# Designing a minibinder for a Paenibacillus SMI1/KNR4 protein

The target is an SMI1/KNR4 family protein from Paenibacillus.

Target sequence: MLNISEIRQLFKLNGLSFTHGLTNEEFKQIEKTYDLRFPPDLREMLSHMLPIGHGFPIWRDLSQRGIASMRQYLNMPLEGILFDVQYNQFWYPAWGERPEDNKAALEMARQQYAKVPPLVPLYNHRYMPTEPYEVGNPVLSVYQTDVIVYGANLEDYLQIEFNRKPYEDMDFASVKPIEFWLDLDRTI

Starting binder: MTKEELEKIHKRFLEQIVIEMFSEIKDLDPGSPEDMKEIEEIIDEKAGMMKDHILNFKLKLRELAR

A model of the two together, with the target as the first chain:
């Protein structure tokens, strides 16, 4: 179980803002709108408090502009992968032989990406995988194919991100293996 | 992976972040309070991204040392 009062205190100490949590009806609308499923621990946190301000997902804003902004945010990891396919010779080995034509390689990468564990944004370029569907998935820093574990789980991540504990104190041994995202070896 | 290959990869990531930063602020006017707020947000975000990639470069170098 998350300690919500400690998370709220951590936010206040770091000058971060939040508002009342998402309701069950809001979760239903958000998950339908974006075809996503919140990890259970992230859902628990968001049900008690919704972070707001620069860098935080605007989950509650279901206006046309809010949805367009969130779709772009949700798509950023794919766009980063495709950038490296096009410009940095990235090819994930399990996808098989890379097509020689760049347009064909991009199309194949898009099709293969649909099978990759989906990511849900937390803050800036921090994402949480939704597979496996259980508590305790790691929080990842994702930019193109440069992926770092930034927390062994959600609570660990929040402490690291917001300066309660150093990165080096992460329990690296407890990080779940997440297919694709945590095995992005590239041939150069 | 050699140290040189690792340096090349992470240099490329950092260079791209720098290019993106200057591209995003190119048409913003620091004399405008609204634009200056946006400039600061862009710079802060890119600085955080660069810090992450420098951290990952360090972690990868530690792996080579084994």
């Amino acid at each position: 179980m998350l300690n919500i009062s400690e998370i709220r205190q951590l936010f206040k100490l770091n000058g971060l803002s939040f508002t009342h949590g998402l309701t069950n009806e809001e979760f239903k609308q958000i998950e339908k709108t974006y075809d996503l499923r919140f990890p259970p621990d992230l859902r628990e946190m968001l049900s008690h408090m919704l972070p707001i301000g620069h860098g935080f997902p605007i989950w509650r804003d279901l206006s046309q502009r809010g949805i367009a902004s969130m779709r772009q945010y949700l798509n950023m990891p794919l766009e980063g992968i495709l950038f490296d396919v096009q410009y940095n010779q990235f090819w994930y080995p399990a996808w098989g032989e890379r097509p020689e034509d760049n347009k064909a390689a991009l199309e194949m990468a898009r099709q293969q990406y649909a099978k990759v564990p989906p990511l849900v944004p937390l803050y800036n370029h921090r994402y949480m995988p939704t597979e496996p569907y259980e508590v305790g998935n790691p929080v990842l820093s994702v930019y193109q194919t440069d992926v770092i574990v930034y927390g062994a789980n959600l609570e660990d991540y929040l402490q690291i991100e917001f300066n309660r504990k150093p990165y080096e104190d992460m329990d690296f041994a407890s990080v779940k293996p997440i297919e694709f995202w945590l095995d992005l070896d590239r041939t150069i | 992976m050699t140290k040189e290959e690792l340096e090349k990869i992470h240099k490329r990531f950092l260079e791209q972040i720098v290019i993106e930063m200057f591209s995003e602020i190119k048409d913003l006017d620091p004399g405008s309070p609204e634009d200056m707020k946006e400039i600061e947000e862009i710079i802060d975000e890119k600085a955080g991204m660069m810090k992450d990639h420098i951290l990952n470069f360090k972690l990868k170098l530690r792996e080579l040392a084994r």

The structures here are computed rather than measured, as are the changes in binding, which come from how a structure prediction model scores each variant's interface.

## The second helix

What happens if we swap the binder's Leu55 to Phe, on its second helix? The variant is predicted to bind worse. Both side chains rest against the target's Tyr167, but the binder's Asp52 loses a hydrogen bond to the target's Ser141. The larger ring may nudge the helix out of position.

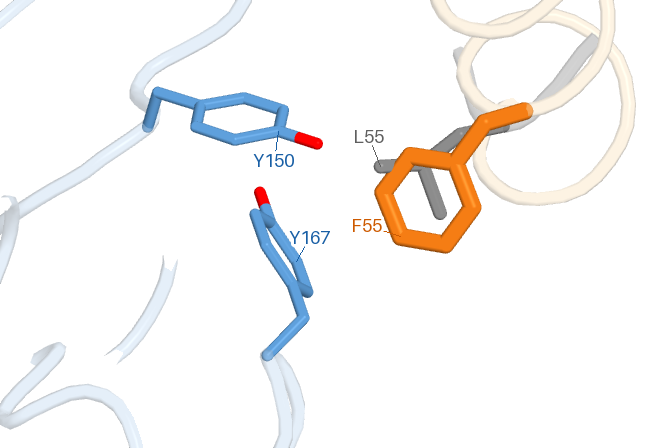
Leu55 to Phe beside Tyr150 and Tyr167, with the old side chain gray, the new one orange and the target's residues blue. Throughout, dashed lines are the polar contacts of just the one model drawn; the description keeps to bonds found in a majority of the models.

How about Asp52 to Thr together with Asn56 to Phe, one turn along? Computed binding goes down sharply. Asp52 normally forms a salt bridge with the target's Arg126 and hydrogen bonds with its His125 and Ser141, while Asn56 bonds to the target's Asp146 and touches its Ile148. The model cannot place this variant reliably. Losing those polar links is a likely cause, though either swap could be responsible.

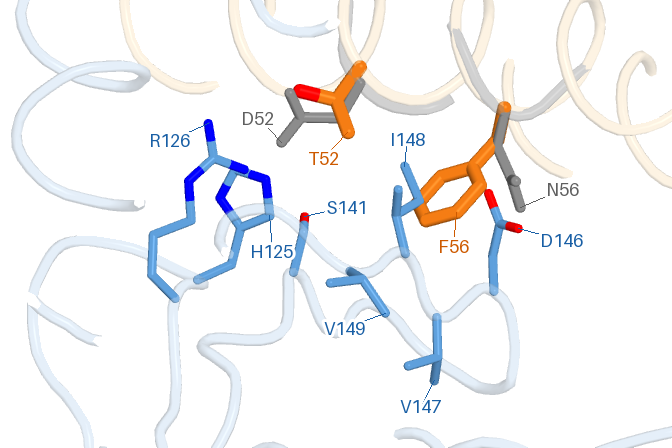
Asp52 to Thr and Asn56 to Phe, laid onto the earlier design's pose near the target's His125, Arg126, Ser141 and Asp146.

What does Leu59 to Ala do, farther along this helix? It gives what is expected to be a weaker binder. Leucine lies against the target's Tyr167, whereas alanine finds no lasting partner, and the binder's Leu55 slips off that ring too. The two leucines seem to work as one hydrophobic patch.

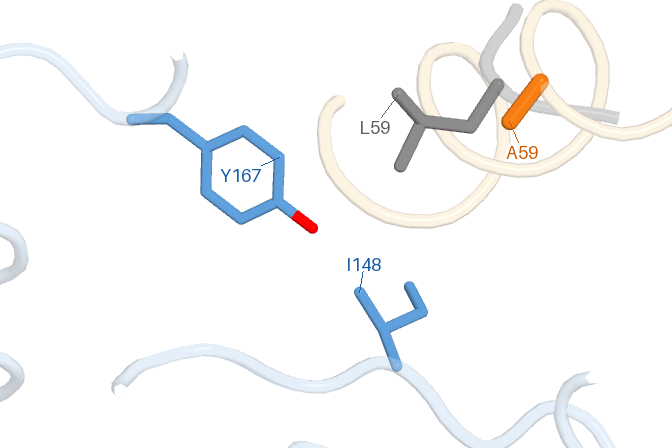
Leu59 to Ala, with the target's Ile148 and Tyr167.

And next door, Lys60 to Asn? This variant is inferior by the score. Lysine has no consistent partner in the starting design, and asparagine only grazes the target's Asp185. The binder's Phe13 loses touch with the target's Gln144, but the contacts offer no clear explanation.

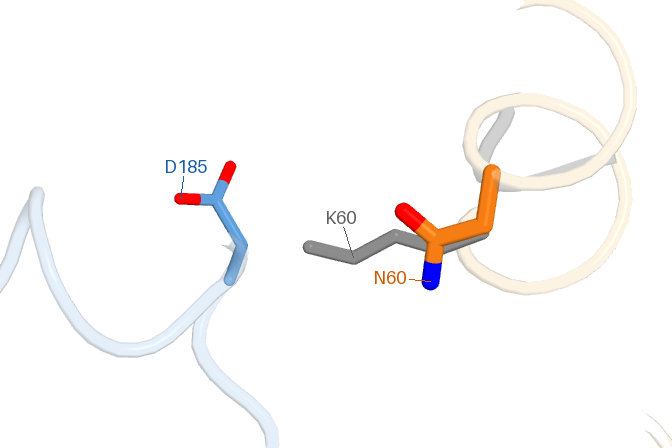
Lys60 to Asn near the target's Asp185.

## Both helices, around the target's Thr145 and Asp146

What comes of swapping Ile9 to Arg on the binder's first helix? Computed binding goes up, and Arg9 is carried forward in the best design so far. Isoleucine merely brushes the target's Arg186, while arginine hydrogen bonds to both backbone and side chain of the target's Thr145 and leans on its Ile188. A long side chain with a polar tip appears to suit this loop.

Other contacts shift as well. The binder's Lys60 gains a salt bridge to the target's Asp185, and the binder's Asp52 trades its hydrogen bond with the target's Ser141 for one with Tyr150.

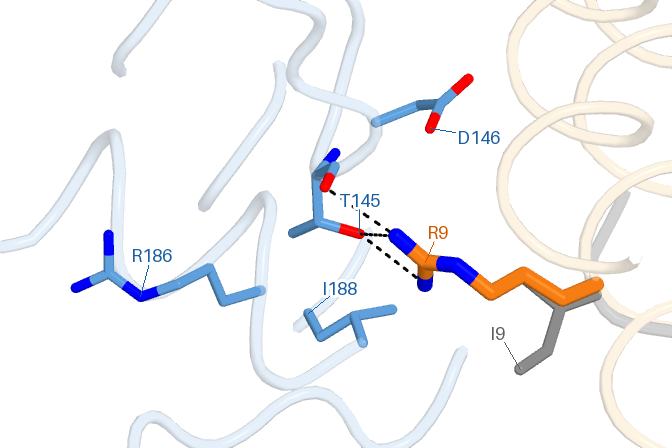
Ile9 to Arg among the target's Thr145, Asp146, Arg186 and Ile188.

How does this design respond to Asn56 to Phe plus Leu59 to Ile, on the second helix? It is predicted to bind far worse. Ile59 still meets the target's Tyr167, and Phe56 its Ile148, but phenylalanine cannot supply asparagine's hydrogen bond to the target's Asp146. The binder's His53 also loses its packing against the target's Tyr143 and Asp146. A greasy ring beside an acid is a plausible problem, although neither swap is tested alone.

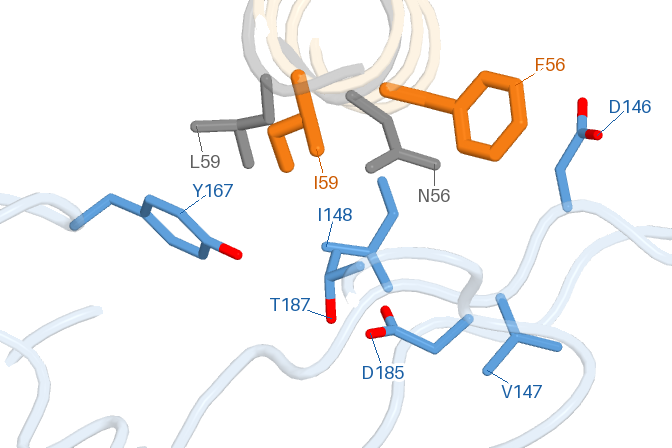
Asn56 to Phe and Leu59 to Ile near the target's Asp146, Ile148 and Tyr167.

What about one swap on each helix, Arg12 to Tyr and Leu55 to Ile? The pair is inferior by the score. Arg12 forms a salt bridge with the target's Asp84 and a hydrogen bond with its Asn88. Tyrosine touches both and hydrogen bonds to the target's Asp84 and Gln144, but gives up the charge pairing. Ile55, like leucine, sits against the target's Tyr167, and this variant cannot tell us how the cost is shared.

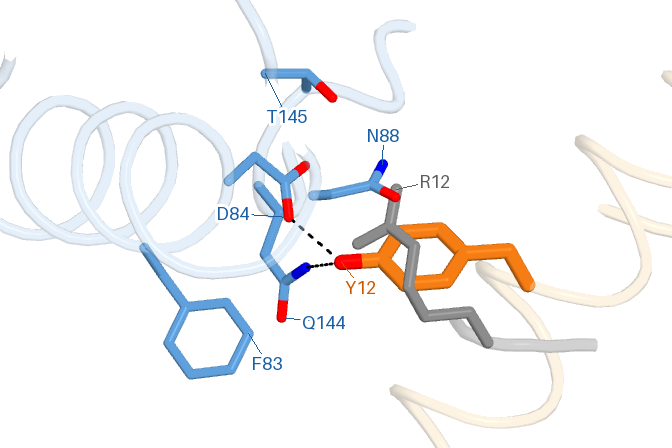
Arg12 to Tyr beside the target's Asp84, Asn88 and Gln144.

Where do Glu20 to Asp and Asp52 to Ser take the binder? Computed binding goes down steeply, and no dependable bound arrangement emerges. Glu20, on the first helix, ordinarily lies against the target's Tyr143 and hydrogen bonds to it, while Asp52 engages the target's Arg126 and Tyr150. Both replacements are shorter and may not reach, and serine also lacks the negative charge.

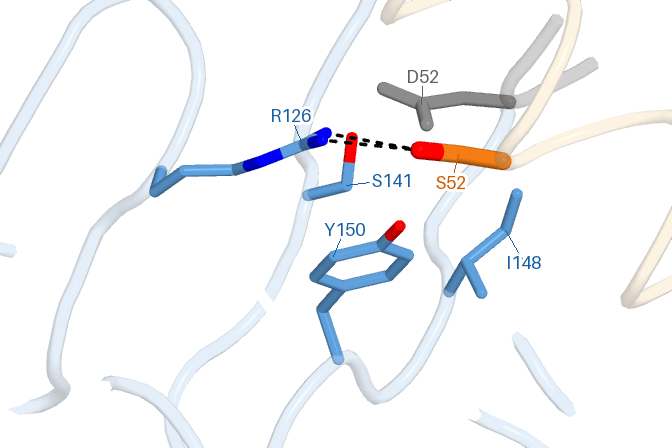
Asp52 to Ser, with the target's Arg126, Ser141 and Tyr150.

What if the swaps are Arg12 to Gly and Asp52 to Asn? The result is expected to be a much weaker binder, and its position on the target is uncertain. Each swap removes the binder's half of a salt bridge, to the target's Asp84 and Arg126 respectively. Glycine also tends to loosen a helix, so several causes are possible.

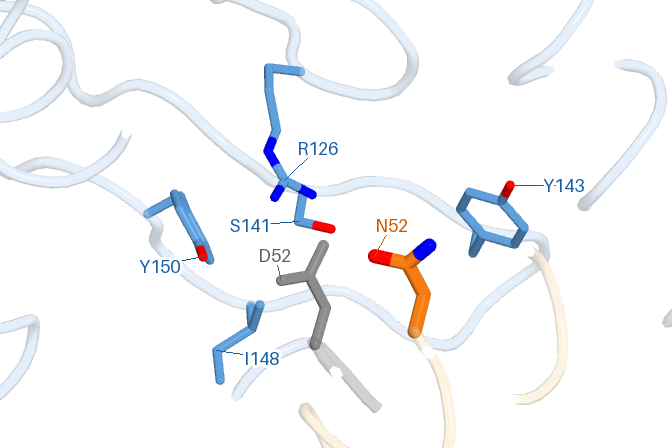
Asp52 to Asn near the target's Arg126, Ser141, Tyr143 and Tyr150.

How do Arg9 to Tyr and His53 to Asn, one on each helix, fare together? Computed binding stays about level, so neither is kept. Tyr9 holds on to the target's Ile188 but lacks arginine's bonds to its Thr145. Asn53 preserves the hydrogen bond to the target's Asp146 without histidine's packing against that residue and Tyr143. New contacts may compensate, as the binder's Phe13 and Asp52 reach the target's Thr145 and Ser141 respectively.

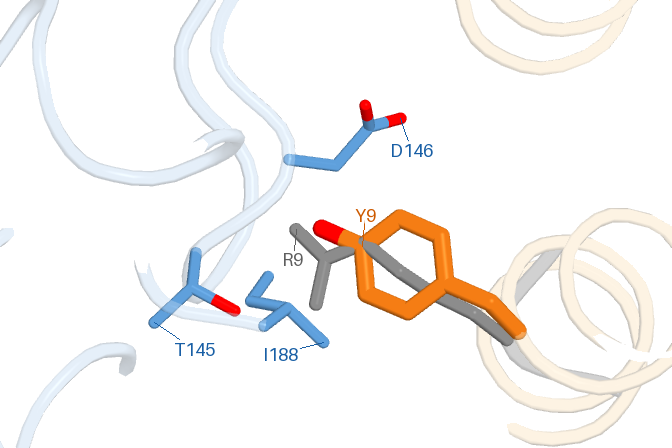
Arg9 to Tyr beside the target's Thr145, Asp146 and Ile188.

## Facing the target's Tyr167 and Arg126

What does the binder's Leu55 to Ile do by itself? It is predicted to make binding worse. Either side chain touches the target's Tyr167 and nothing else shifts, so the contacts do not explain the drop. This swap could account for the earlier result with Arg12 to Tyr, leaving that tyrosine's own effect unsettled.

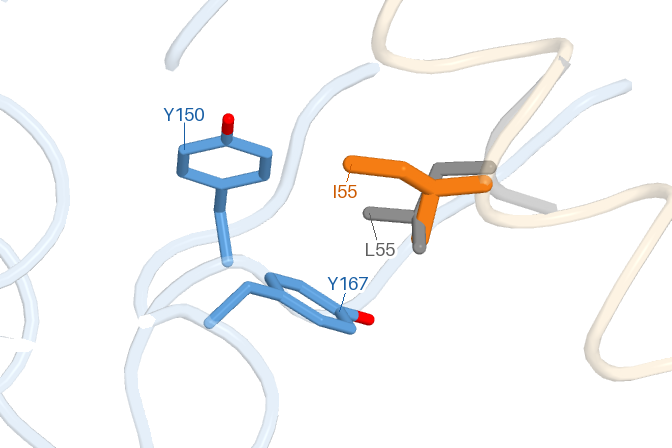
Leu55 to Ile, with the target's Tyr150 and Tyr167.

And Asp52 to Asn alone? The variant is far inferior by the score, with no trustworthy placement on the target. Asparagine is nearly the same size as aspartate and could in principle still hydrogen bond to the target's Tyr150, but it cannot form the salt bridge with its Arg126. This points to the charge as the key feature, which fits the large drops in the variants carrying threonine or serine here.

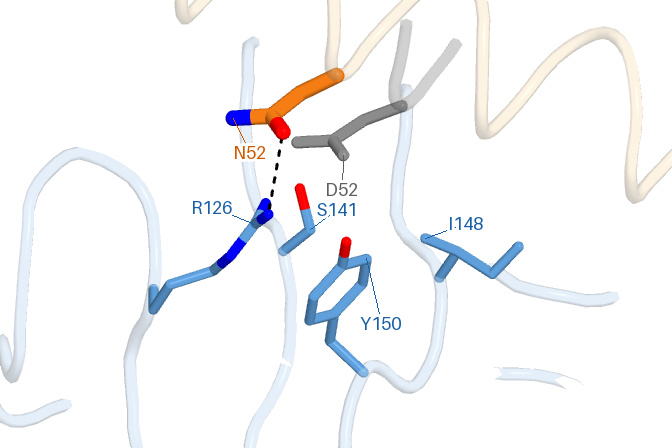
Asp52 to Asn among the target's Arg126, Ser141, Ile148 and Tyr150.

## The target's His54 and His125 loops

What do Glu45 to Asp and Gly48 to Met do, earlier in the binder's second helix? The variant is predicted to bind better, and both swaps join the best design so far. Asp45 keeps glutamate's hydrogen bond to the target's His54 and now nestles against that residue instead of the target's Asn124. Where glycine has no stable contact, Met48 spreads across the target's Tyr123, Asn124 and His125.

The gain comes even though this model lacks the salt bridge from the binder's Lys60 to the target's Asp185. Filling empty space with a flexible hydrophobic side chain is an appealing explanation, but the two swaps cannot be credited separately.

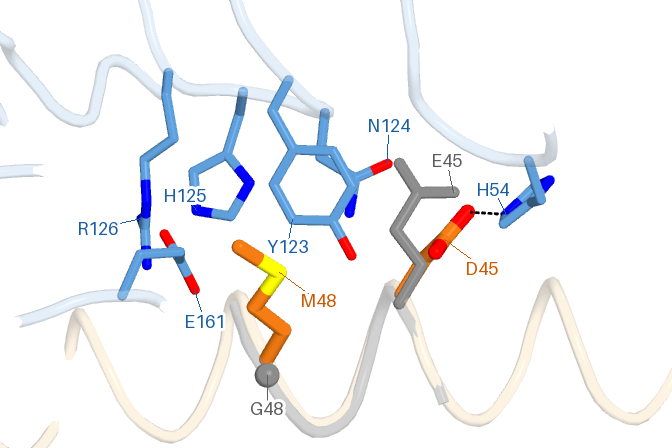
Gly48 to Met and Glu45 to Asp near the target's His54, Tyr123, Asn124 and His125.

## From the target's Tyr143 to Asp185

What follows from Gln16 to Asn and Glu20 to Gln on the binder's first helix? Computed binding goes down. Asn16 retains the contact with the target's Phe83. Gln20 still hydrogen bonds to the target's Tyr143, but neither it nor the binder's Phe13 rests on that ring any longer. Covering the tyrosine may matter in addition to bonding with it.

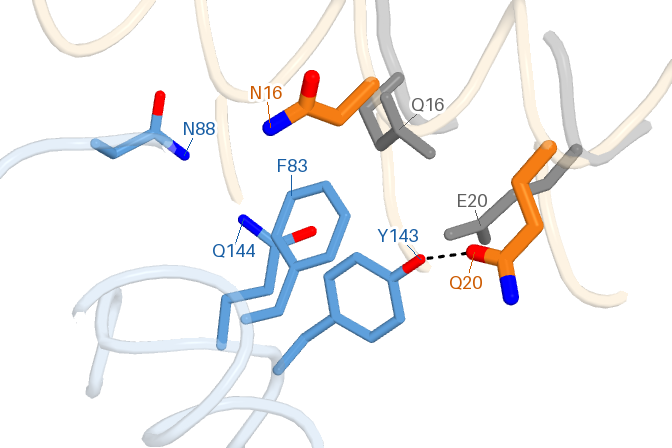
Gln16 to Asn and Glu20 to Gln beside the target's Phe83 and Tyr143.

How about His53 to Arg on the second helix? This is expected to be a stronger binder, and it becomes the best design so far. Arginine keeps histidine's packing against the target's Tyr143 and Asp146, turns the hydrogen bond with that aspartate into a salt bridge, and adds a bond to the target's Ser141. Its reach and positive charge probably suit this acidic spot. The binder's Leu55 and Leu59 also settle onto the target's Ile148, suggesting a snugger helix.

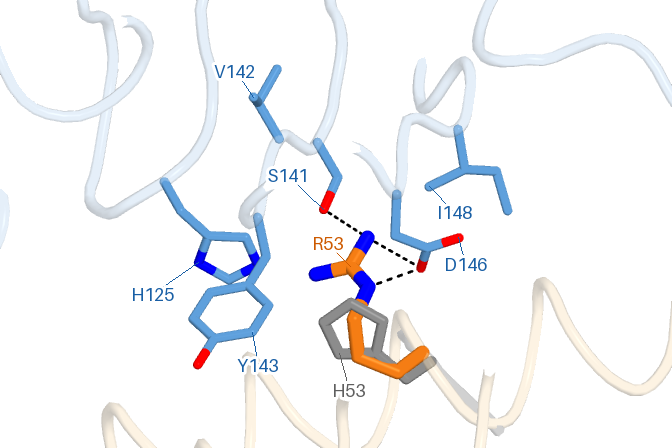
His53 to Arg among the target's Ser141, Tyr143, Asp146 and Ile148.

What happens with Leu55 to Phe and Lys60 to Glu on the same helix? The variant is predicted to bind worse and is set aside. Phe55 keeps leucine's contact with the target's Tyr167 but misses its Ile148. In the best design so far, Lys60 has a salt bridge to the target's Asp185 and a hydrogen bond to its backbone. Glutamate instead touches the target's Arg186 and brings a negative charge close to its Asp146. Repulsion may contribute, though Phe55 alone already lowers computed binding in the starting design.

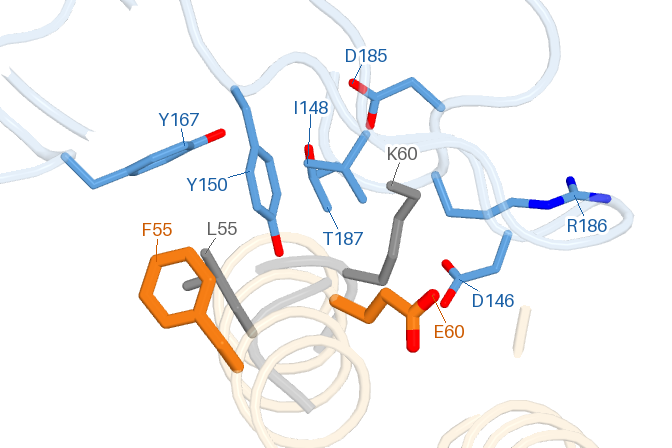
Leu55 to Phe and Lys60 to Glu near the target's Asp146, Ile148, Tyr167, Asp185 and Arg186.

## The whole interface

The best design overall carries Ile9 to Arg, Glu45 to Asp, Gly48 to Met and His53 to Arg. It is predicted to bind far better than the starting design, and the model is confident about its interface.

Final binder: MTKEELEKRHKRFLEQIVIEMFSEIKDLDPGSPEDMKEIEEIIDDKAMMMKDRILNFKLKLRELAR

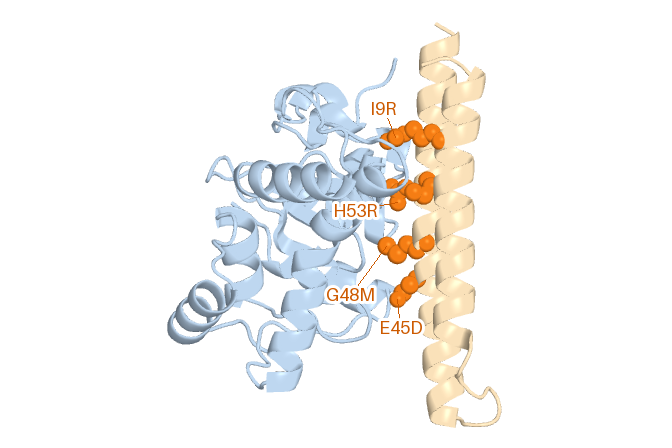
The final complex, with the target pale blue, the binder pale orange and the side chains that differ from the start as orange spheres.

The predictions favor a binder that matches this target's charges. The clearest case is aspartate at binder position 52, opposite the target's Arg126. Beside it, they favor arginine at 53 and a hydrogen bonding side chain such as asparagine at 56, both facing the target's Asp146. Arginine at 9 suits the target's Thr145 loop, and positive side chains at 12 and 60 pair with its Asp84 and Asp185.

Around those polar links, the models favor close packing. The binder's Phe13, Ile17, Glu20 and Met49 cover the target's Tyr143, and leucines at 55 and 59 cover its Ile148 and Tyr167. Methionine at 48, together with aspartate at 45, adds packing against the target's His125 and His54 loops.

Above all, the predictions argue against removing the charge at binder position 52. They also disfavor phenylalanine or isoleucine at 55, alanine at 59 and asparagine at 60. Phenylalanine at 56 and glutamate at 60 look unfavorable too, though that evidence comes only from paired swaps.